Designing a minibinder against a putative pterin-4-alpha-carbinolamine dehydratase from Microcoleus

The surface this binder covers is made of a target helix, the exposed edge of a neighbouring beta strand and the loops around them. The target is a putative pterin-4-alpha-carbinolamine dehydratase from Microcoleus, and the 84-residue binder lays its first strand along that edge and its first helix against the target's helix. All structures and binding outcomes here are computed predictions, with no measured affinity behind them.

Target sequence: MSSKFVAQNYENSKLKPLSEKEVSQRLQNLPNWTREGKTIKYTHEFKNFVEAVSFVNCLISPSEKAGHHPDIAIAYNRVTISLTTHDAEALTQQDFDLAETISKLVSDWMPGNVCLVVEGSG

Starting binder: SDEWPGKMRIRARGPAEELSEDAVQAFVDNAARNFRAAARALSDDGEVEVEYEVTRSPAPGDDDDGDDEEVEIVIVIRRRRKKH

The predicted pose of the binder on its target:
């Protein structure tokens, strides 16, 4: 009776591998994301290298909040973000949830952005 | 044991002067600051240790000039909860 055997079969739908049909449906809602096998990718060109690096710094907080971390490649002013769920050996809802968040960050991006954490009173 | 650490891999390619040791250090310092700030917003009691490893190599491809470099930054995030 290992912990692996009993608890994990019920755990969560976000780690469940998505079918081919489910992946296709979710990609329809994510323009500019493309699929390569078990990975979805998004490429964006920023004004220059400094802006690309700033954007990657801005990805840290939402990735940590989601508990899901992309692979990131910067080539000059171009950033490529790749998402997959290694434990599932497939795409899962976690990949698409984070992809949606990333798309919104790109859409809201303004040159000179800094990723400030807004401090509230506790 | 503790929770599994998070790992973020960033591969950057560009001219060596844009990937100088000072530029990479500034990036890593900024990233660590943002990571700690995000962790504080999620948990009051947790401490987050951010470790990183930087590997520098000549850029593959070699089609342009030979001054391009590739830097791989692996950031390891450990969440440690203080016992009380």
């Amino acid at each position: 009776m290992s912990s692996k055997f009993v608890a994990q079969n019920y755990e969560n739908s976000k780690l469940k591998p998505l079918s081919e049909k489910e992946v296709s449906q979710r990609l329809q809602n994510l323009p500019n994301w493309t699929r390569e096998g078990k990975t979805i990718k998004y490429t964006h060109e920023f004004k220059n290298f400094v802006e690309a690096v700033s954007f990657v710094n801005c990805l840290i907080s939402p990735s940590e909040k989601a508990g899901h971390h992309p692979d990131i490649a910067i080539a000059y002013n171009r950033v490529t973000i790749s998402l997959t769920t290694h434990d599932a050996e497939a795409l899962t809802q976690q990949d698409f949830d984070l992809a949606e968040t990333i798309s919104k960050l790109v859409s809201d991006w303004m040159p000179g952005n800094v990723c400030l954490v807004v401090e509230g009173s506790g | 044991s503790d929770e599994w650490p998070g790992k973020m891999r960033i591969r950057a390619r560009g001219p060596a002067e844009e990937l100088s040791e000072d530029a990479v250090q500034a990036f890593v310092d900024n990233a660590a600051r943002n990571f700690r700030a995000a962790a504080r917003a999620l948990s009051d009691d947790g401490e987050v240790e951010v470790e990183y490893e930087v590997t520098r190599s000549p850029a593959p491809g070699d089609d342009d000039d030979g001054d391009d470099e590739e830097v791989e930054i692996v950031i390891v995030i450990r969440r440690r909860r203080k016992k009380h």

Each step makes a few swaps in the parent sequence, the best design so far, and is compared with it. Swaps always refer to binder residues.

What happens with G6P + I77F, one in the binder's opening loop and one in its third strand?

Result: predicted affinity is essentially unchanged. P6 rests against the target's H69, which glycine only grazed, while F77 gives up isoleucine's faint contact with the target's E64. Elsewhere, the binder's E70 replaces its D68 as hydrogen-bond partner to the target's Y76. The contacts shift without a net benefit, and the parent stays.

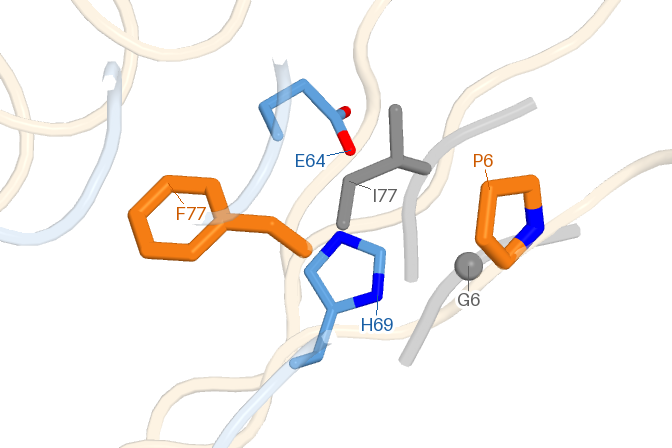
G6P + I77F near the target's E64 and H69, with old side chains in gray, new ones in orange and target residues in blue. Each close-up shows one of several predicted models, with close polar atoms joined by dashes; the discussion ignores those that don't recur across predictions.

How does the binder take A38I + D68L, in its first helix and a later loop?

Result: predicted affinity falls sharply, and the model cannot place the binder reliably. In the parent, A38 sits against the target's S61, and D68 hydrogen-bonds to the target's Y76. Isoleucine may be too bulky for the first spot, and leucine's side chain cannot make that bond. Either could be responsible, and both are dropped.

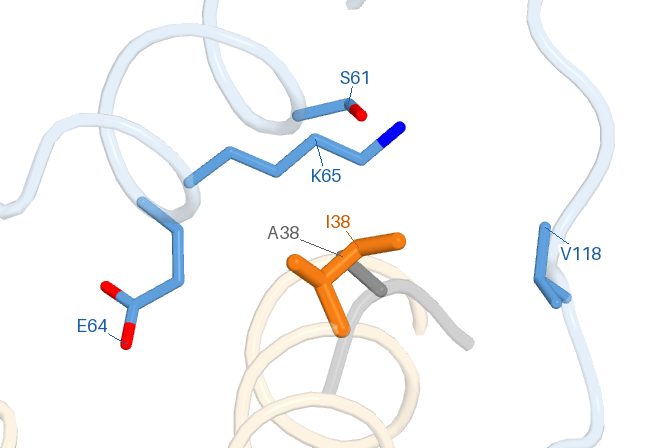
A38I with the target's S61, E64, K65 and V118.

What about L19F + F27L + I77R, spread over a loop, the first helix and the third strand?

Result: this variant is predicted to bind more weakly, with an uncertain pose. The parent's L19 touches the target's F49, and its F27 covers the target's V53, V56 and N57. A smaller leucine might leave that patch poorly covered, but without a trustworthy structure this is a guess. The parent remains.

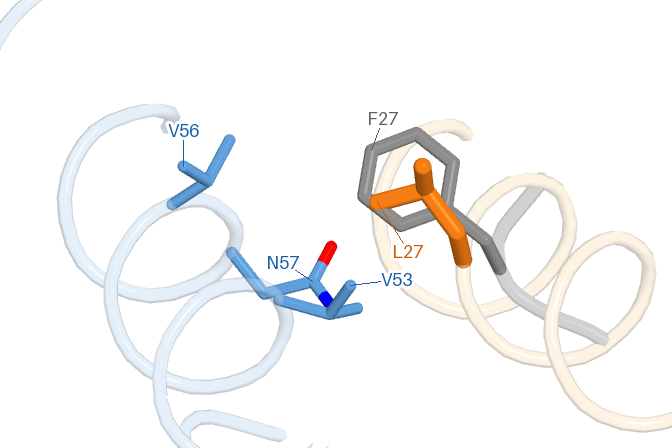
F27L with the target's V53, V56 and N57.

Next come A12V + A31F, in the first strand and first helix. What do larger side chains do here?

Result: predicted affinity rises a great deal. V12 keeps alanine's contact with the target's I74 and also reaches F49. A31 hardly reached the target's N57 and I60, whereas F31 lies against both and V56, taking over ground that the binder's F27 gives up. The swaps probably fill hydrophobic space that the alanines left empty, though their shares cannot be separated. This becomes the parent sequence.

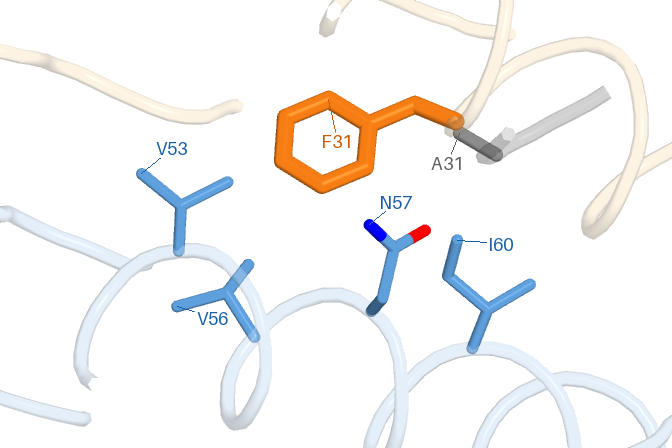
A31F with the target's V53, V56, N57 and I60.

How does the first strand respond to M8L + I10Y + R11L?

Result: the variant comes out far behind in the prediction, and no dependable pose emerges. The parent's M8 nestles against the target's L59, I60 and P70, I10 touches the target's I72, and R11 pairs through its backbone with the target's I72 and I74. A large, partly polar tyrosine could crowd this pairing, but the other swaps may matter too. None is kept.

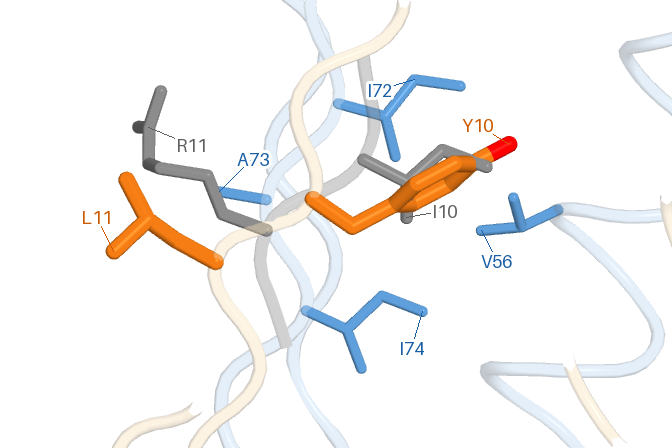
R11L + I10Y, laid onto the earlier design's pose, with the target's V56, I72, A73 and I74.

What follows from G6E + R9M, in the opening loop and first strand?

Result: the pair is computed to be unfavorable. E6 gains a hydrogen bond to the target's H69, and M9 keeps the backbone bond to the target's I72, so the contacts do not explain the loss. The swaps do make the binder more negative, which might suit the nearby target D71 poorly. The parent stands.

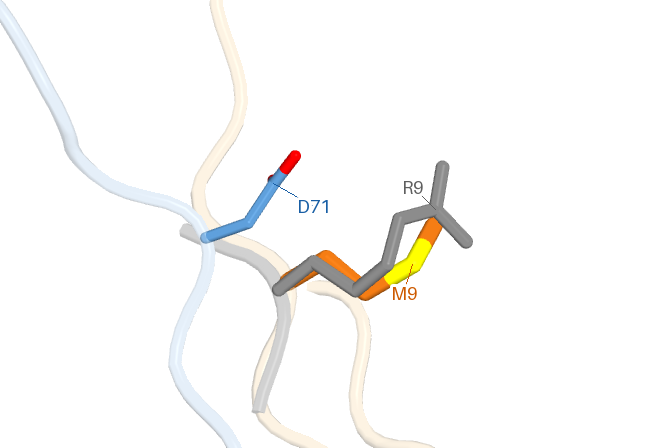
R9M beside the target's D71.

And K7H + F35R, in the first strand and first helix?

Result: predicted affinity falls. H7, like the lysine, only brushes the target's H69. F35 lay against the target's I60 and E64; R35 forms a salt bridge with E64 but leaves I60. The new charge pair may not repay the lost hydrophobic contact in this variant, although K7H could also contribute. Both are set aside.

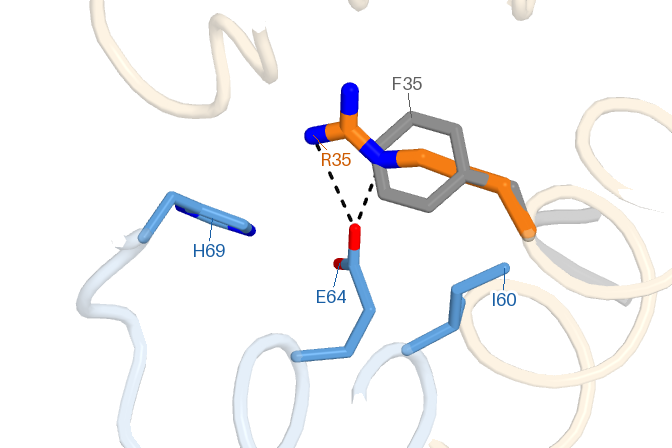
F35R with the target's I60, E64 and H69.

What does the first helix make of F35D + A37V?

Result: the design is predicted to bind more weakly. D35 loses the target's I60 and puts a negative charge beside the target's E64, a likely source of repulsion. V37 keeps alanine's contact with the target's V117 and adds E119, but the pair is still a net loss and is discarded.

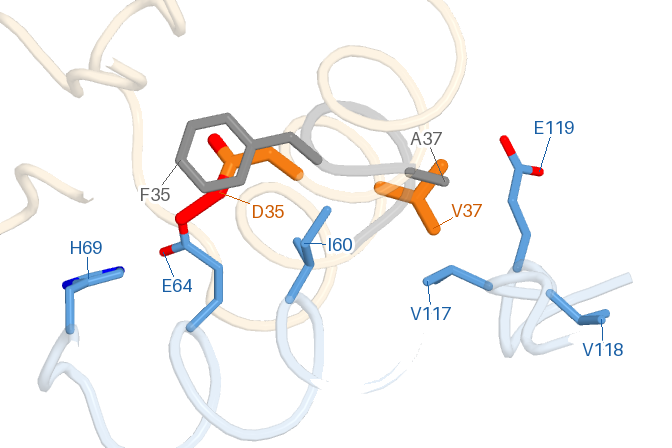
F35D + A37V with the target's I60, E64, H69, V117, V118 and E119.

How does F35R + L42A + G66P fare, with two swaps in the first helix and one in a loop?

Result: it comes out behind in the prediction. This time R35 keeps the target's I60, forms the salt bridge with E64 and hydrogen-bonds to H69. A42 still touches the target's E64 and K65, and P66, like the glycine, makes no lasting contact. Since the arginine looks well placed, the cost may lie in the smaller side chain at 42 or the stiffer loop. The parent is retained.

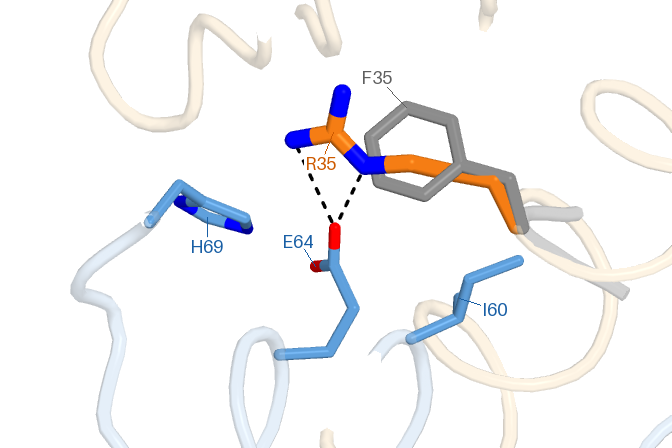
F35R with the target's I60, E64 and H69.

What is the effect of R11I + F27M, in the first strand and first helix?

Result: the binder is predicted to bind more tightly. I11 keeps the backbone bonds to the target's I72 and I74 while losing arginine's contact with A73, and M27 touches the target's V53 just as phenylalanine did. No added contact accounts for the gain. Isoleucine favors strands, and flexible methionine may fit more easily near the binder's F31, but both ideas are inferences. This is the new parent sequence.

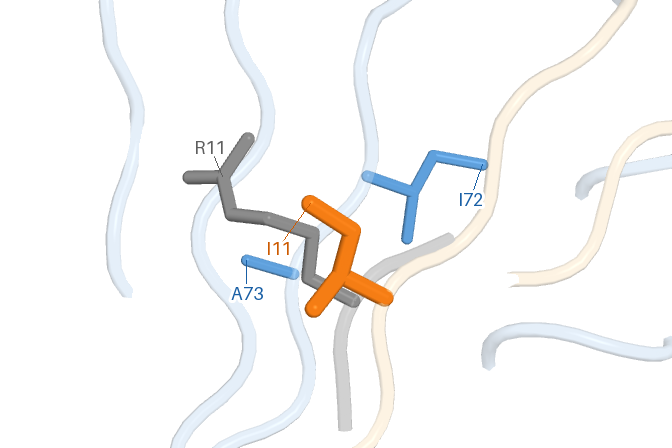
R11I with the target's I72 and A73.

What if the strand's arginine returns alongside a loop swap, in I11R + L19F?

Result: predicted affinity holds level. R11 regains the target's A73, and F19 meets the target's F49 as leucine did. This hints that F27M mattered more in the previous step, unless L19F is masking a cost of the arginine. The parent keeps I11 and L19.

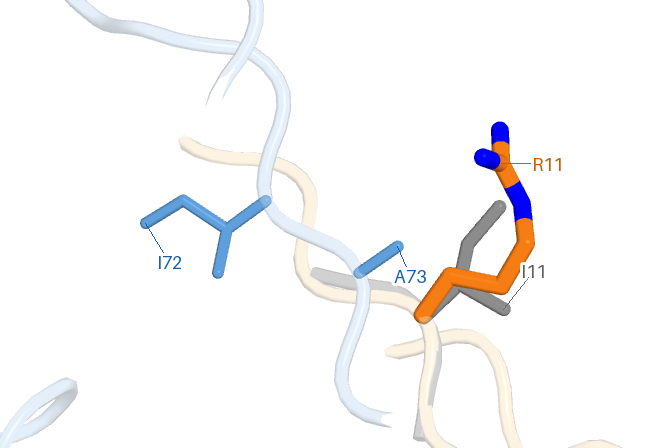
I11R with the target's I72 and A73.

Where does R13L + L19M lead, late in the first strand and in the loop after it?

Result: the variant is neither ahead nor behind in the prediction. L13 preserves the backbone bonds to the target's I74 and Y76, while its side contact shifts from A75 to Y76. M19 stays on the target's F49. Both positions seem to accept alternatives, and the parent carries on.

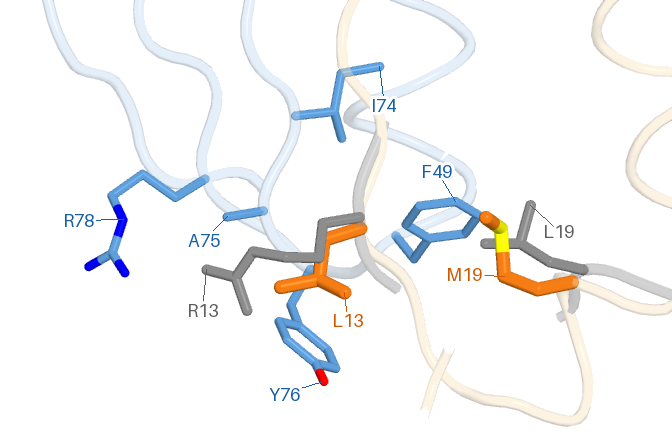
R13L + L19M with the target's F49, I74, A75, Y76 and R78.

What becomes of the design with I10A + F31R, in the first strand and first helix?

Result: predicted affinity falls steeply, and the binder's placement becomes unreliable. The parent's I10 contacts the target's V56 and I72, and its F31 spans the target's V53, V56, N57 and I60. Alanine would leave a gap, and arginine would bring charge into a largely nonpolar patch, so both plausibly damage the core of the interface. Neither is adopted.

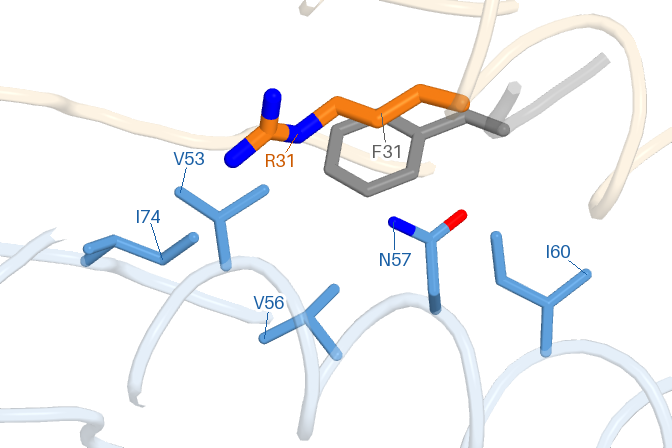
F31R, laid onto the earlier design's pose, with the target's V53, V56, N57, I60 and I74.

How do two lysines, R13K + M27K, serve the same strand and helix?

Result: they are computed to be strongly unfavorable. K13 reproduces arginine's contacts with the target's I74, A75 and Y76. K27, however, leaves the target's V53 and only skims F49, and the binder's I10 and A37 also lose contacts. The charge at 27 is the likelier culprit, since it replaces a hydrophobic side chain facing a valine. The parent is unchanged.

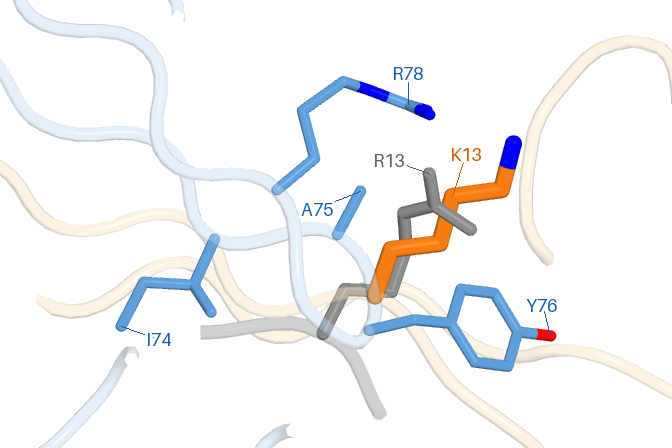
R13K with the target's I74, A75, Y76 and R78.

What comes of E18D + F35L, in the loop after the first strand and in the first helix?

Result: the prediction barely moves. D18 still touches the target's F49, and L35 covers the target's I60 and E64 as phenylalanine did. An aromatic ring appears unnecessary at 35, but with no gain the swaps are left out.

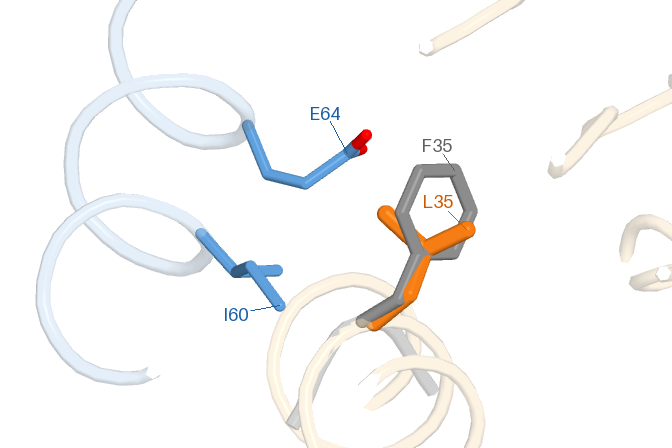
F35L with the target's I60 and E64.

What happens when R9M + R13V removes two arginines from the first strand?

Result: predicted affinity stays about the same. M9 keeps its backbone bond to the target's I72, and V13 keeps those to I74 and Y76, though it loses A75. Strand pairing uses main-chain atoms, which may explain the tolerance. The earlier loss with G6E + R9M now seems more likely to involve G6E. The parent stays in place.

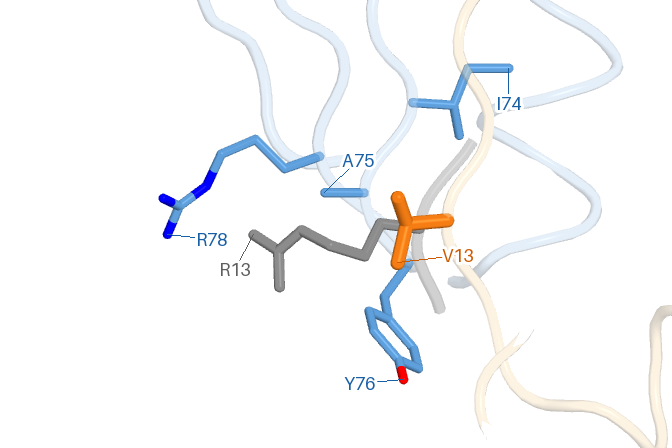
R13V with the target's I74, A75, Y76 and R78.

What about W4R + G14A + F35R, in the opening loop, first strand and first helix?

Result: this combination comes out ahead in the prediction. Neither W4 nor R4 holds a steady target contact. A14 puts a methyl group against the target's F49, which glycine scarcely touched. R35 keeps the target's I60, forms a salt bridge with E64 and hydrogen-bonds to H69. Much the same arginine contacts appeared in a losing variant, so they cannot claim the gain alone; the accompanying swaps or the changed parent probably matter. All three pass into the parent sequence.

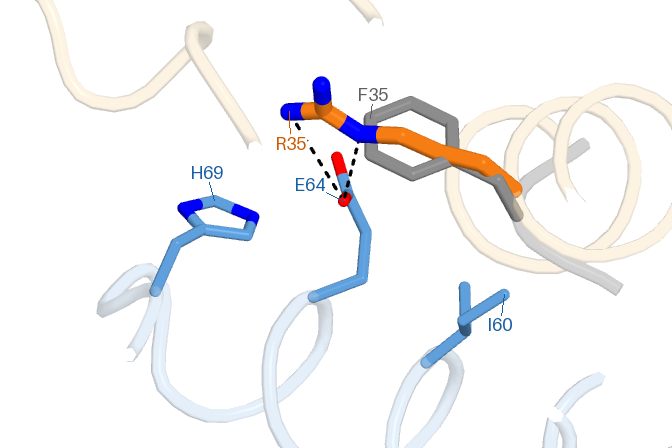
F35R with the target's I60, E64 and H69.

Does G6S + K7H, where the opening loop meets the first strand, change anything?

Result: predicted affinity shows no real change. S6 hydrogen-bonds to the target's H69, and H7 remains as marginal there as lysine. The binder's R4 also gains a salt bridge to the target's D87. As with proline and glutamate at 6, contact with H69 comes without an overall gain, perhaps because this loop is exposed to water. The parent is kept.

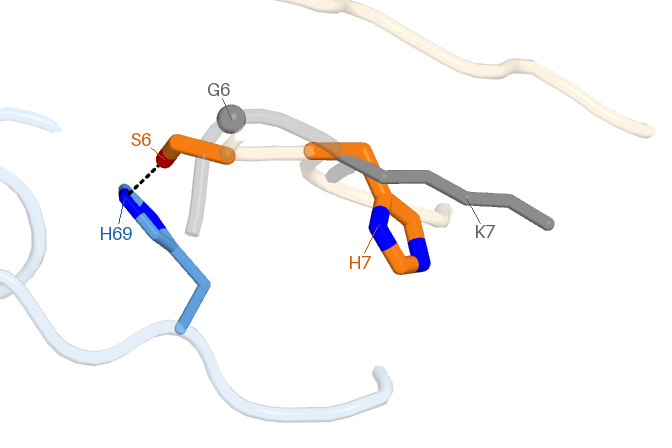
G6S + K7H beside the target's H69.

The best design therefore carries W4R + R11I + A12V + G14A + F27M + A31F + F35R. It is predicted to bind far more tightly than the start, and its modelled interface is confident.

Final binder: SDERPGKMRIIVRAPAEELSEDAVQAMVDNFARNRRAAARALSDDGEVEVEYEVTRSPAPGDDDDGDDEEVEIVIVIRRRRKKH

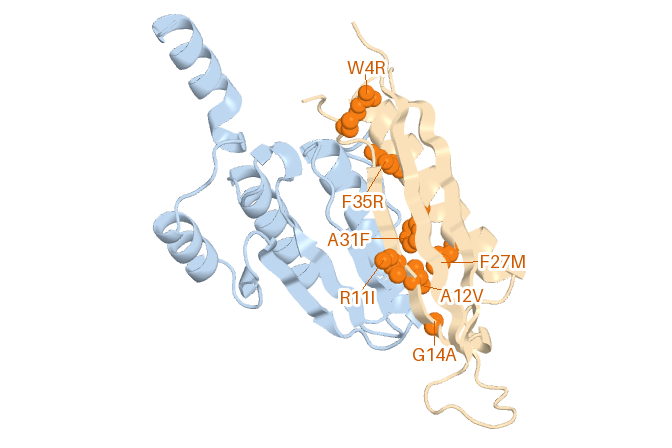
The whole final complex, with the target in pale blue, the binder in pale orange and the side chains that differ from the start as orange spheres.

So what does this target want? The predictions favor a binder strand whose positions 9, 11 and 13 pair by backbone with the target's I72, I74 and Y76, with some freedom in their side chains. They favor hydrophobic residues alongside: the binder's M8 on the target's I60, I10 on V56 and I72, V12 on F49 and I74, and A14 and L19 on F49. In the binder's helix, they favor a large aromatic at 31 over the target's V53, V56, N57 and I60, and methionine at 27 against V53. Position 35 accepts phenylalanine or leucine and, in the right company, an arginine that covers the target's I60 while pairing with E64.

The predictions disfavor designs with positive charge at binder positions 27 or 31, aspartate at 35, alanine or tyrosine at 10, or isoleucine at 38. Each was tried together with other swaps, so these are cautions about likely causes. Extra polar contacts at the rim bring no dependable predicted benefit, while the largest computed gain comes with fuller packing on the target's hydrophobic patch.